Tuning a nanobody against a DUF424 family protein from Infirmifilum

The most distinctive residue of this site is a tyrosine on one of the target's strands, where CDR1, CDR2 and CDR3 of the starting nanobody all met. The target is a DUF424 family protein from Infirmifilum, possibly just one domain of it. All structures and outcomes here are model predictions, and none came from an experiment.

Target sequence: MRRIAVKVHTSGQYTLLAMCDEDLLGKEVNHGRVRVKFTEGFFGDNLLDPDSPELDAMLARADSITAFGRTCVERLARTFPSVSEAMIEVGGIPHVQIFKVPFE

Starting nanobody: EVQLVESGGGLVQPGGSLRLSCTASGMNAIESTMGWYRQAPGNQRELAATISQFGLEIYADSVKGRFTISRDKNTVYLQMNSLKPEDTAVYYCHLRLRYRSGRIENYWGQGTQVTVSS

Co-folded model of the target and the binder:
Amino acid sequence: MRRIAVKVHTSGQYTLLAMCDEDLLGKEVNHGRVRVKFTEGFFGDNLLDPDSPELDAMLARADSITAFGRTCVERLARTFPSVSEAMIEVGGIPHVQIFKVPFE
Amino acid sequence: EVQLVESGGGLVQPGGSLRLSCTASGMNAIESTMGWYRQAPGNQRELAATISQFGLEIYADSVKGRFTISRDKNTVYLQMNSLKPEDTAVYYCHLRLRYRSGRIENYWGQGTQVTVSS
């Protein structure tokens, strides 16, 4: 039911997939004395079903993934076993960063 | 090697604006996060704002809506509007690098004084 926002960022040959739950877009969340802004500039306005084949392809190609939200983190846990160890909460929102080890 | 060149700062009246900039060079890391921390006399250094390589922005709650961070490649800018006396501090450019090995390095600028006084 819930959708996720996604955006692929590229610098040279390095790619980062930014993901957040749909309901976070446009919001700001406090964590301690800091605020995190959930902007379309970073997370995009491309909304996908978490089970979509397009997301599968994006996950496979990304060098790193930055994700916020229960739907995003739960989806990532199905593909990357280490998510349960790396997950933290930011202002009560599940968050994970995945950095794939460079092949070369 | 890695160098940070800061500019901006100065003396301004309450309600005024300043724009800080910082340019990083000499880097070969795969990711970088740049931003500004500030330190008032007698206080510890605290976050003002950071921006990741791809634009994820993080702000201190104390600068809510008044400061805007932006980035063009290896140059970061901090637009400071509606300045208050409480914003008086030395502002340090900060560069956090992540290397291919996973190693993290942190670099600090020499600091730029911002004074807000009537």
């Amino acid at each position: 039911m819930r959708r996720i926002a996604v955006k692929v960022h590229t610098s040279g040959q390095y790619t980062l997939l930014a993901m957040c739950d749909e309901d976070l877009l446009g919001k700001e969340v406090n964590h301690g004395r800091v605020r995190v802004k959930f902007t379309e500039g970073f997370f995009g306005d491309n909304l996908l079903d978490p089970d979509s084949p397009e997301l599968d392809a994006m996950l496979a190609r990304a060098d790193s993934i930055t994700a916020f939200g229960r739907t995003c983190v739960e989806r990532l846990a199905r593909t990357f076993p280490s998510v349960s160890e790396a997950m933290i909460e930011v202002g009560g929102i599940p968050h994970v960063q995945i950095f794939k080890v460079p092949f070369e | 090697e890695v160098q940070l060149v800061e500019s901006g700062g100065g003396l301004v009246q309450p309600g005024g604006s300043l724009r800080l900039s910082c340019t990083a060079s000499g880097m070969n890391a795969i990711e970088s996060t740049m931003g500004w921390y500030r330190q008032a006399p007698g206080n510890q250094r605290e976050l003002a704002a950071t921006i990741s390589q791809f634009g994820l922005e993080i702000y201190a709650d104390s600068v809510k809506g008044r400061f805007t961070i932006s980035r063009d490649k290896n140059t970061v800018y901090l637009q400071m509007n509606s300045l208050k006396p409480e914003d008086t501090a030395v502002y340090y450019c900060h560069l956090r690098l992540r290397y291919r090995s996973g190693r993290i390095e942190n670099y600090w600028g020499q600091g730029t004084q911002v004074t807000v006084s009537s």

Residues are numbered sequentially along each chain, with no antibody numbering scheme. That tyrosine is the target's Tyr14. Nearby, binder CDR2 lay against the target's helical Phe42 and Phe43 and ran along the strand carrying its Val34 and Arg35. Each candidate was one change to the current lead, initially the starting design, and was compared with it.

The first candidate, F54P in CDR2, was disfavored by the calculation. The binder's Phe54 had nestled among the target's His9, Thr10, Ser11, Tyr14, Leu16 and Phe42. With proline, the model could not place the nanobody confidently. Proline lacks the reach of a phenyl ring and restricts the backbone, and either could have mattered. The starting design stayed the current lead.

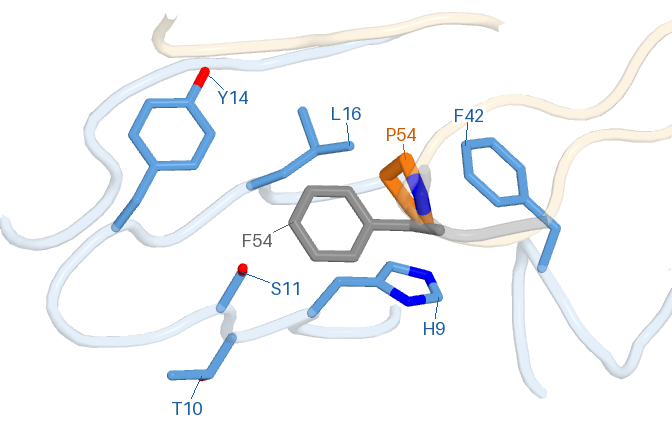
F54P beside the target's His9, Thr10, Ser11, Tyr14, Leu16 and Phe42, with the old side chain gray, the new one orange and target residues blue. Throughout, dashed lines are the polar contacts of just the one model drawn; the description keeps to bonds found in a majority of the models.

L56F, also in CDR2, gave a predicted gain. The binder's leucine had rested on the target's Phe42 and Phe43, and phenylalanine kept both while reaching Val36 and Phe68 as well. The larger ring probably filled this hydrophobic patch more completely, enough to outweigh a lost hydrogen bond between binder Gln53 and target Ser11. This candidate became the current lead.

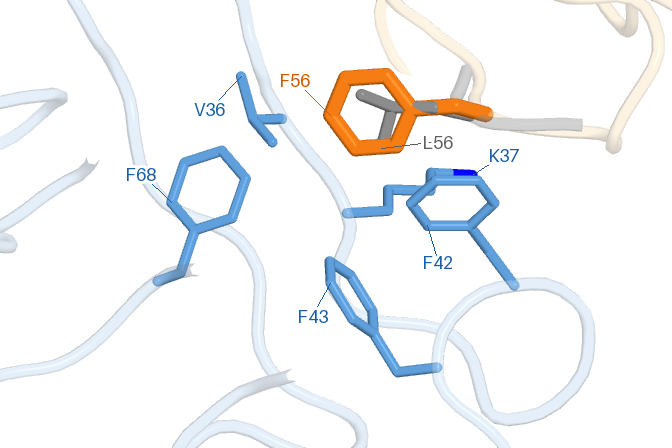
L56F with the target's Val36, Lys37, Phe42, Phe43 and Phe68.

With F56Y at the same position, the modelled interaction got weaker. The contacts of binder Phe56 with target Val36, Phe42, Phe43 and Phe68 gave way to an uncertain binding arrangement. Tyrosine adds only a hydroxyl, but among nonpolar side chains that group may have had neither room nor a hydrogen-bonding partner. Phenylalanine was kept.

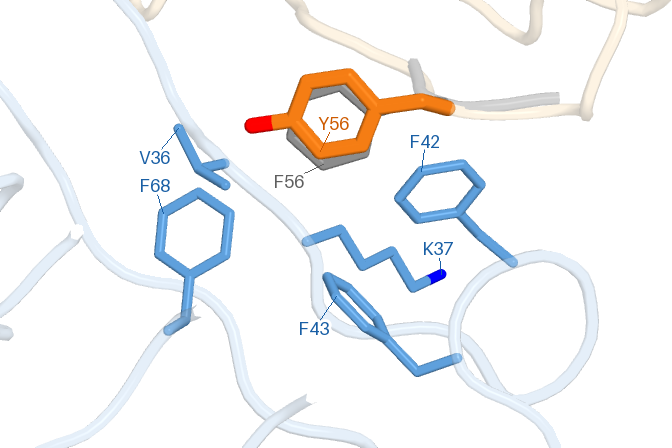
F56Y with the target's Val36, Lys37, Phe42, Phe43 and Phe68.

E57D in CDR2 left the prediction essentially unchanged. The binder's glutamate had only grazed target Arg35, Val36 and Lys37, and the shorter aspartate made no lasting contact. Despite the positive charges nearby, there seems to have been little to lose by shortening it. The change was not carried forward.

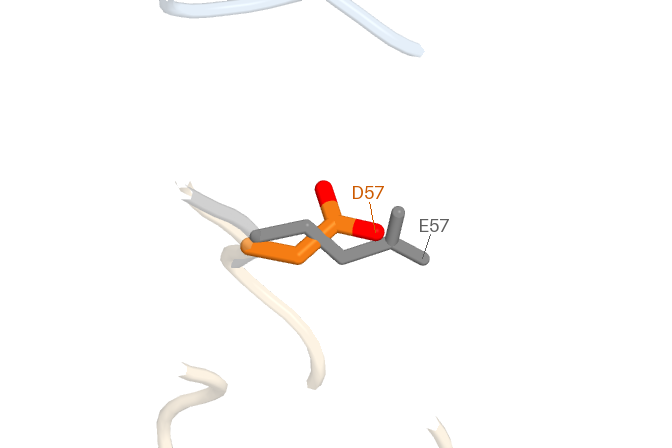
E57D, with no target residue close enough to be drawn.

R98S in CDR3 produced a large predicted loss. Binder Arg98 had hydrogen-bonded to the target's Tyr14 and leaned against its Phe99, whereas the serine version had no reliable placement. Arginine offers a long, largely nonpolar stem as well as a charged tip. Serine removes both, so this comparison alone could not say which mattered. Arginine stayed.

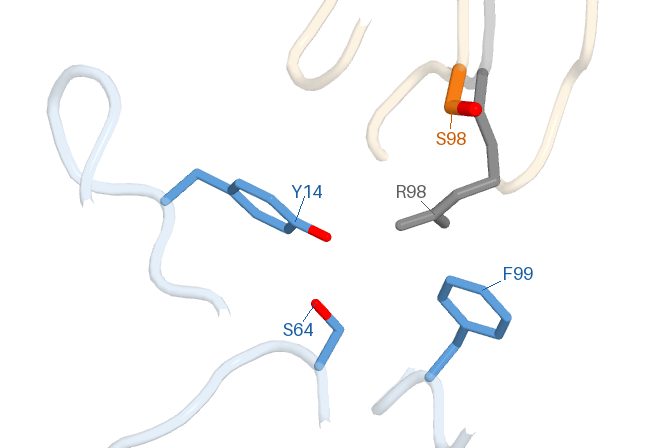
R98S near the target's Tyr14, Ser64 and Phe99.

F54L in CDR2 was strongly disfavored by the calculation. The binder's ring had spanned target His9, Thr10, Ser11, Tyr14, Leu16 and Phe42, and with leucine the model settled on no trustworthy complex. Leucine is hydrophobic and easier on the backbone than proline, so the two results together suggested a need for the ring's size and flat shape. The current lead was retained.

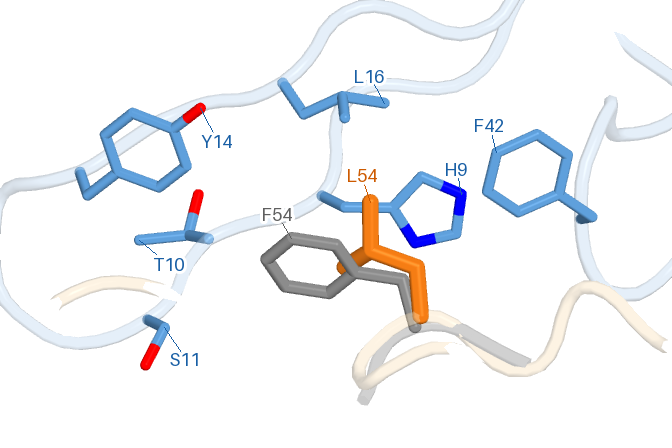
F54L laid onto the earlier design's pose, with the target's His9, Thr10, Ser11, Tyr14, Leu16 and Phe42.

E31Y in CDR1 made the modelled interaction much weaker. Binder Glu31 had both hydrogen-bonded to the target's Tyr14 and lain against it, and after the swap the docking was uncertain. A carboxylate is a good acceptor for a tyrosine hydroxyl, while a second tyrosine is bulkier and uncharged. The loss may reflect crowding, the missing acceptor or both. Glutamate remained.

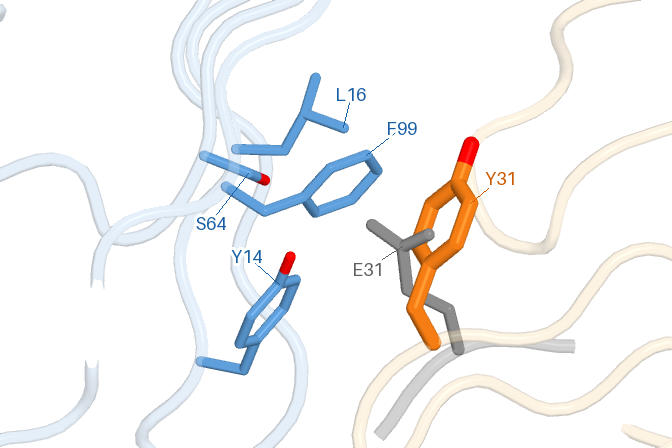
E31Y near the target's Tyr14, Leu16, Ser64 and Phe99.

For F56Q in CDR2, the predicted loss was large. The binder's phenylalanine had covered target Val36, Phe42, Phe43 and Phe68, and glutamine yielded no dependable pose. An amide is costly to bury without partners. Alongside leucine and tyrosine, this suggested that the patch prefers a large, wholly nonpolar side chain. The change was dropped.

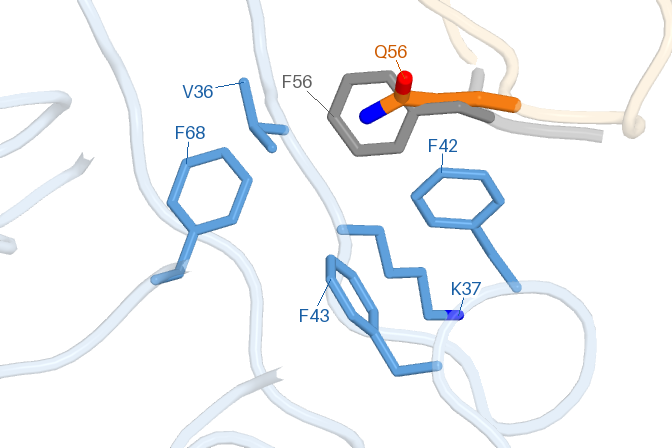
F56Q with the target's Val36, Lys37, Phe42, Phe43 and Phe68.

I30V in CDR1 was favored by the calculation. The binder's isoleucine had touched target Tyr14, and valine, one carbon smaller, touched Phe99 too. Elsewhere, binder Glu31 gained a hydrogen bond to target Ser64, and binder Arg100 formed a salt bridge with target Asp63. Meanwhile the target's Tyr14 lost its packing with binder Phe54 and its hydrogen bond with binder Arg98. The smaller side chain may have let the loops settle differently, so the benefit cannot be pinned on one contact. This became the current lead.

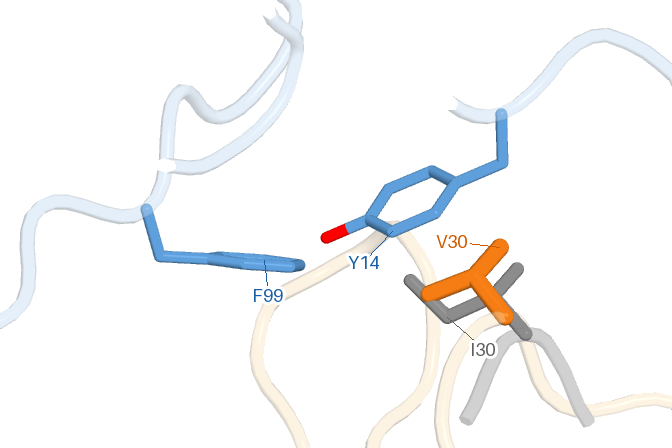
I30V with the target's Tyr14 and Phe99.

A large predicted loss followed G55L in CDR2. Binder Gly55 had just brushed the target's Phe42, and leucine found no consistent partner, although binder Tyr59 picked up contact with target Lys37. These contacts do not explain the result. Possibly the loop between the binder's Phe54 and Phe56 needs a backbone shape that glycine adopts most easily. Glycine was kept.

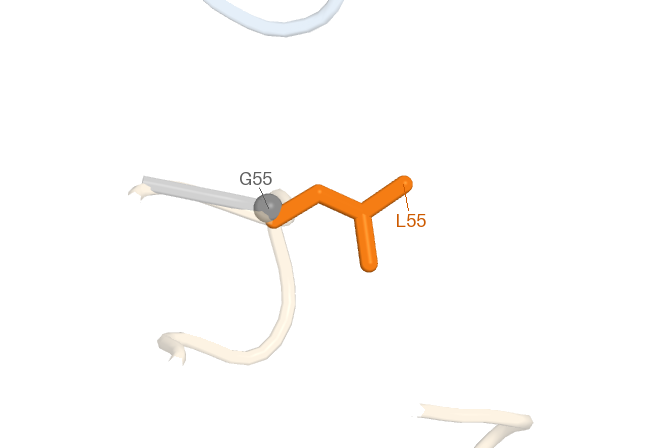
G55L, with no target residue near enough to be shown.

F54L came up again, now with Val30 in the binder, and the modelled interaction got much weaker. In this background binder Phe54 had contacted target His9, Thr10, Ser11, Leu16 and Phe42, and leucine once more left the complex poorly defined. The ring apparently mattered even without its contact with target Tyr14. The current lead stood.

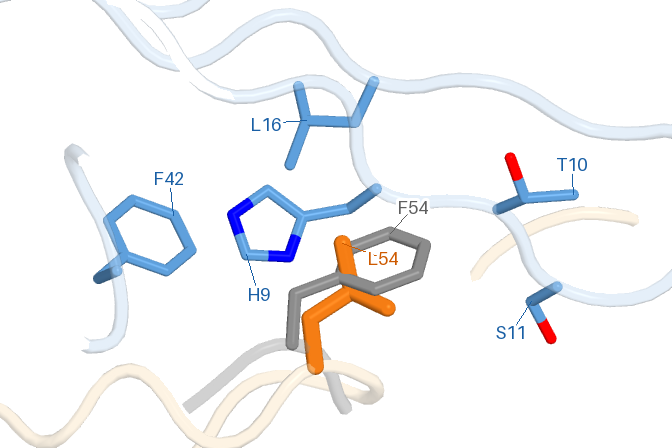
F54L with the target's His9, Thr10, Ser11, Leu16 and Phe42.

The calculation heavily disfavored I58Y in CDR2. Binder Ile58 had sat against the target's Val34, and with tyrosine no convincing placement emerged. Binder position 59 pairs its backbone with target Arg35 right next door, so a rigid, bulky ring may have held the two strands apart. Isoleucine stayed.

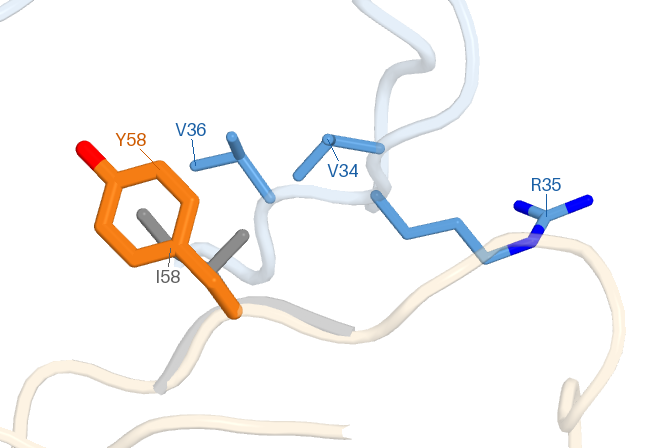
I58Y beside the target's Val34, Arg35 and Val36.

R100S in CDR3 brought a predicted loss. Binder Arg100 had made a salt bridge with target Asp63 and rested on target Pro102. Serine lost the bridge and only skimmed the proline, which suggested that reach and positive charge were useful against these target loops. The change was not kept.

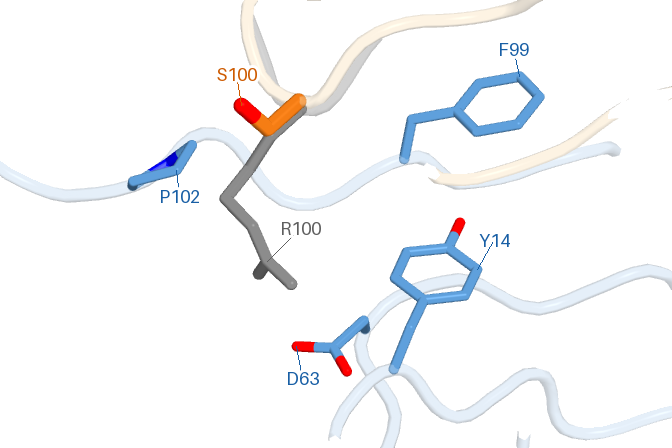
R100S near the target's Tyr14, Asp63, Phe99 and Pro102.

With Y59Q in CDR2, the modelled interaction got stronger. Binder Tyr59 had been linked to target Arg35 by a backbone-to-backbone hydrogen bond. Glutamine preserved that link and added a further hydrogen bond to the same arginine. A flexible amide suits such a polar neighbor, and the new bond is the likely source of the gain. This candidate took over as the current lead.

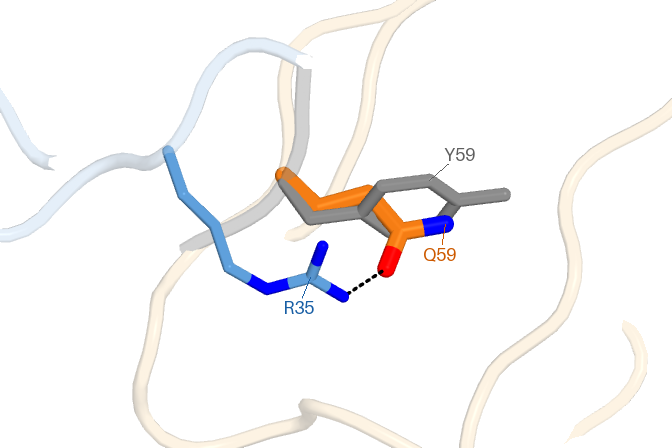
Y59Q with the target's Arg35.

R98M in CDR3 was about neutral in the calculation. The binder's methionine lay on target Phe99 just as its arginine had. Binder Phe54 regained target Tyr14, and binder Arg100 packed against target Asp63 and hydrogen-bonded to the backbone of target Lys100, while binder Glu31 lost its bond to target Ser64. Set beside the serine result, this suggested that length matters more than charge at position 98, though the two were tested in different backgrounds. Arginine was retained.

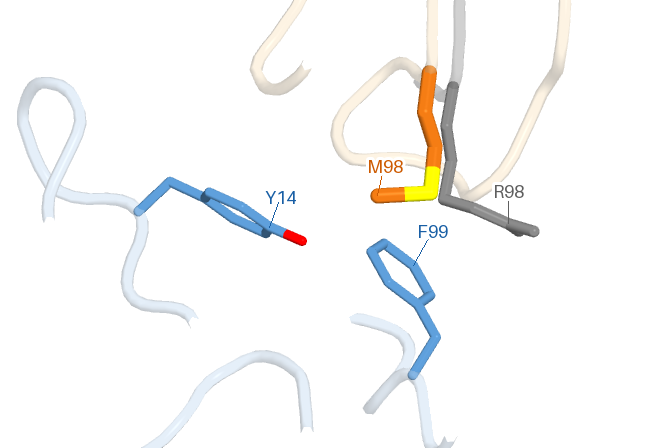
R98M with the target's Tyr14 and Phe99.

I58M in CDR2 made no real difference to the modelled interaction. The binder's methionine met target Val34 as its isoleucine had. A flexible nonpolar chain could apparently fit where tyrosine's ring could not, but it added nothing, and the current lead stayed.

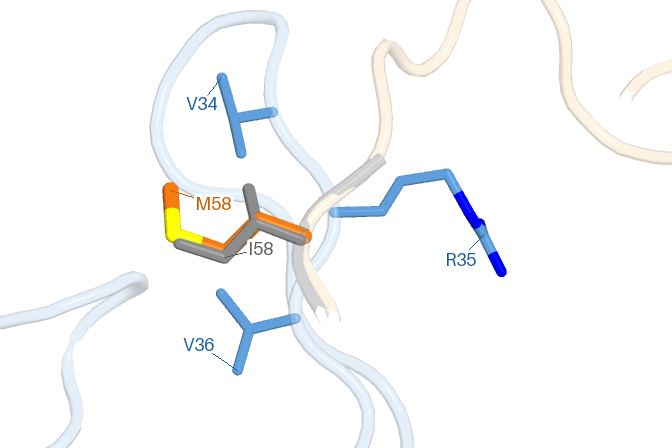
I58M beside the target's Val34, Arg35 and Val36.

The best design overall carried I30V, L56F and Y59Q. It showed a large predicted gain over the start, and its interface was modelled with confidence.

Final nanobody: EVQLVESGGGLVQPGGSLRLSCTASGMNAVESTMGWYRQAPGNQRELAATISQFGFEIQADSVKGRFTISRDKNTVYLQMNSLKPEDTAVYYCHLRLRYRSGRIENYWGQGTQVTVSS

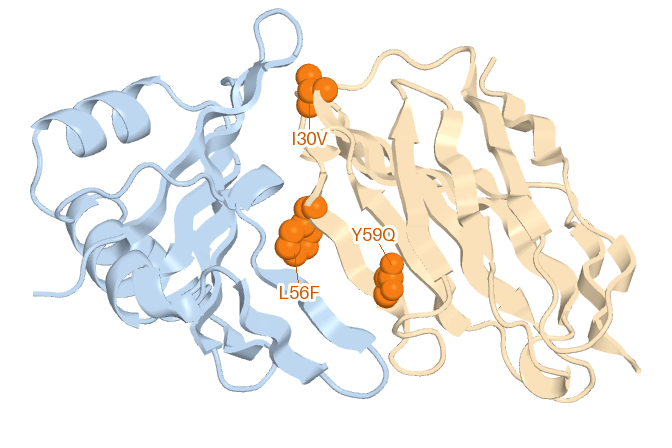
The whole final complex, with the target pale blue, the binder pale orange and the side chains that differ from the start as orange spheres.

Against this target, the predictions favor phenylalanines at binder positions 54 and 56, with glycine between them. The first covers target His9 to Ser11, Leu16 and Phe42, and the second covers target Val36, Phe42, Phe43 and Phe68. Around the target's Tyr14, they favor a compact valine at binder position 30 and a glutamate at 31 that also reaches target Ser64. Along the target's Val34 and Arg35, they favor isoleucine or methionine at binder position 58 and glutamine at 59, with the backbone pairing intact. The framework supported this edge through binder Asp61, bonded to target Asn30 and Arg33, and binder Lys64, against target Arg35, though neither was varied. In CDR3, they favor a long side chain at 98 over target Phe99 and arginine at 100 for target Asp63 and Pro102. The changes to avoid, by the same predictions, are proline or leucine at binder position 54, leucine at 55, polar groups at 56, tyrosine at 31 or 58, and shortening 98 or 100 to serine.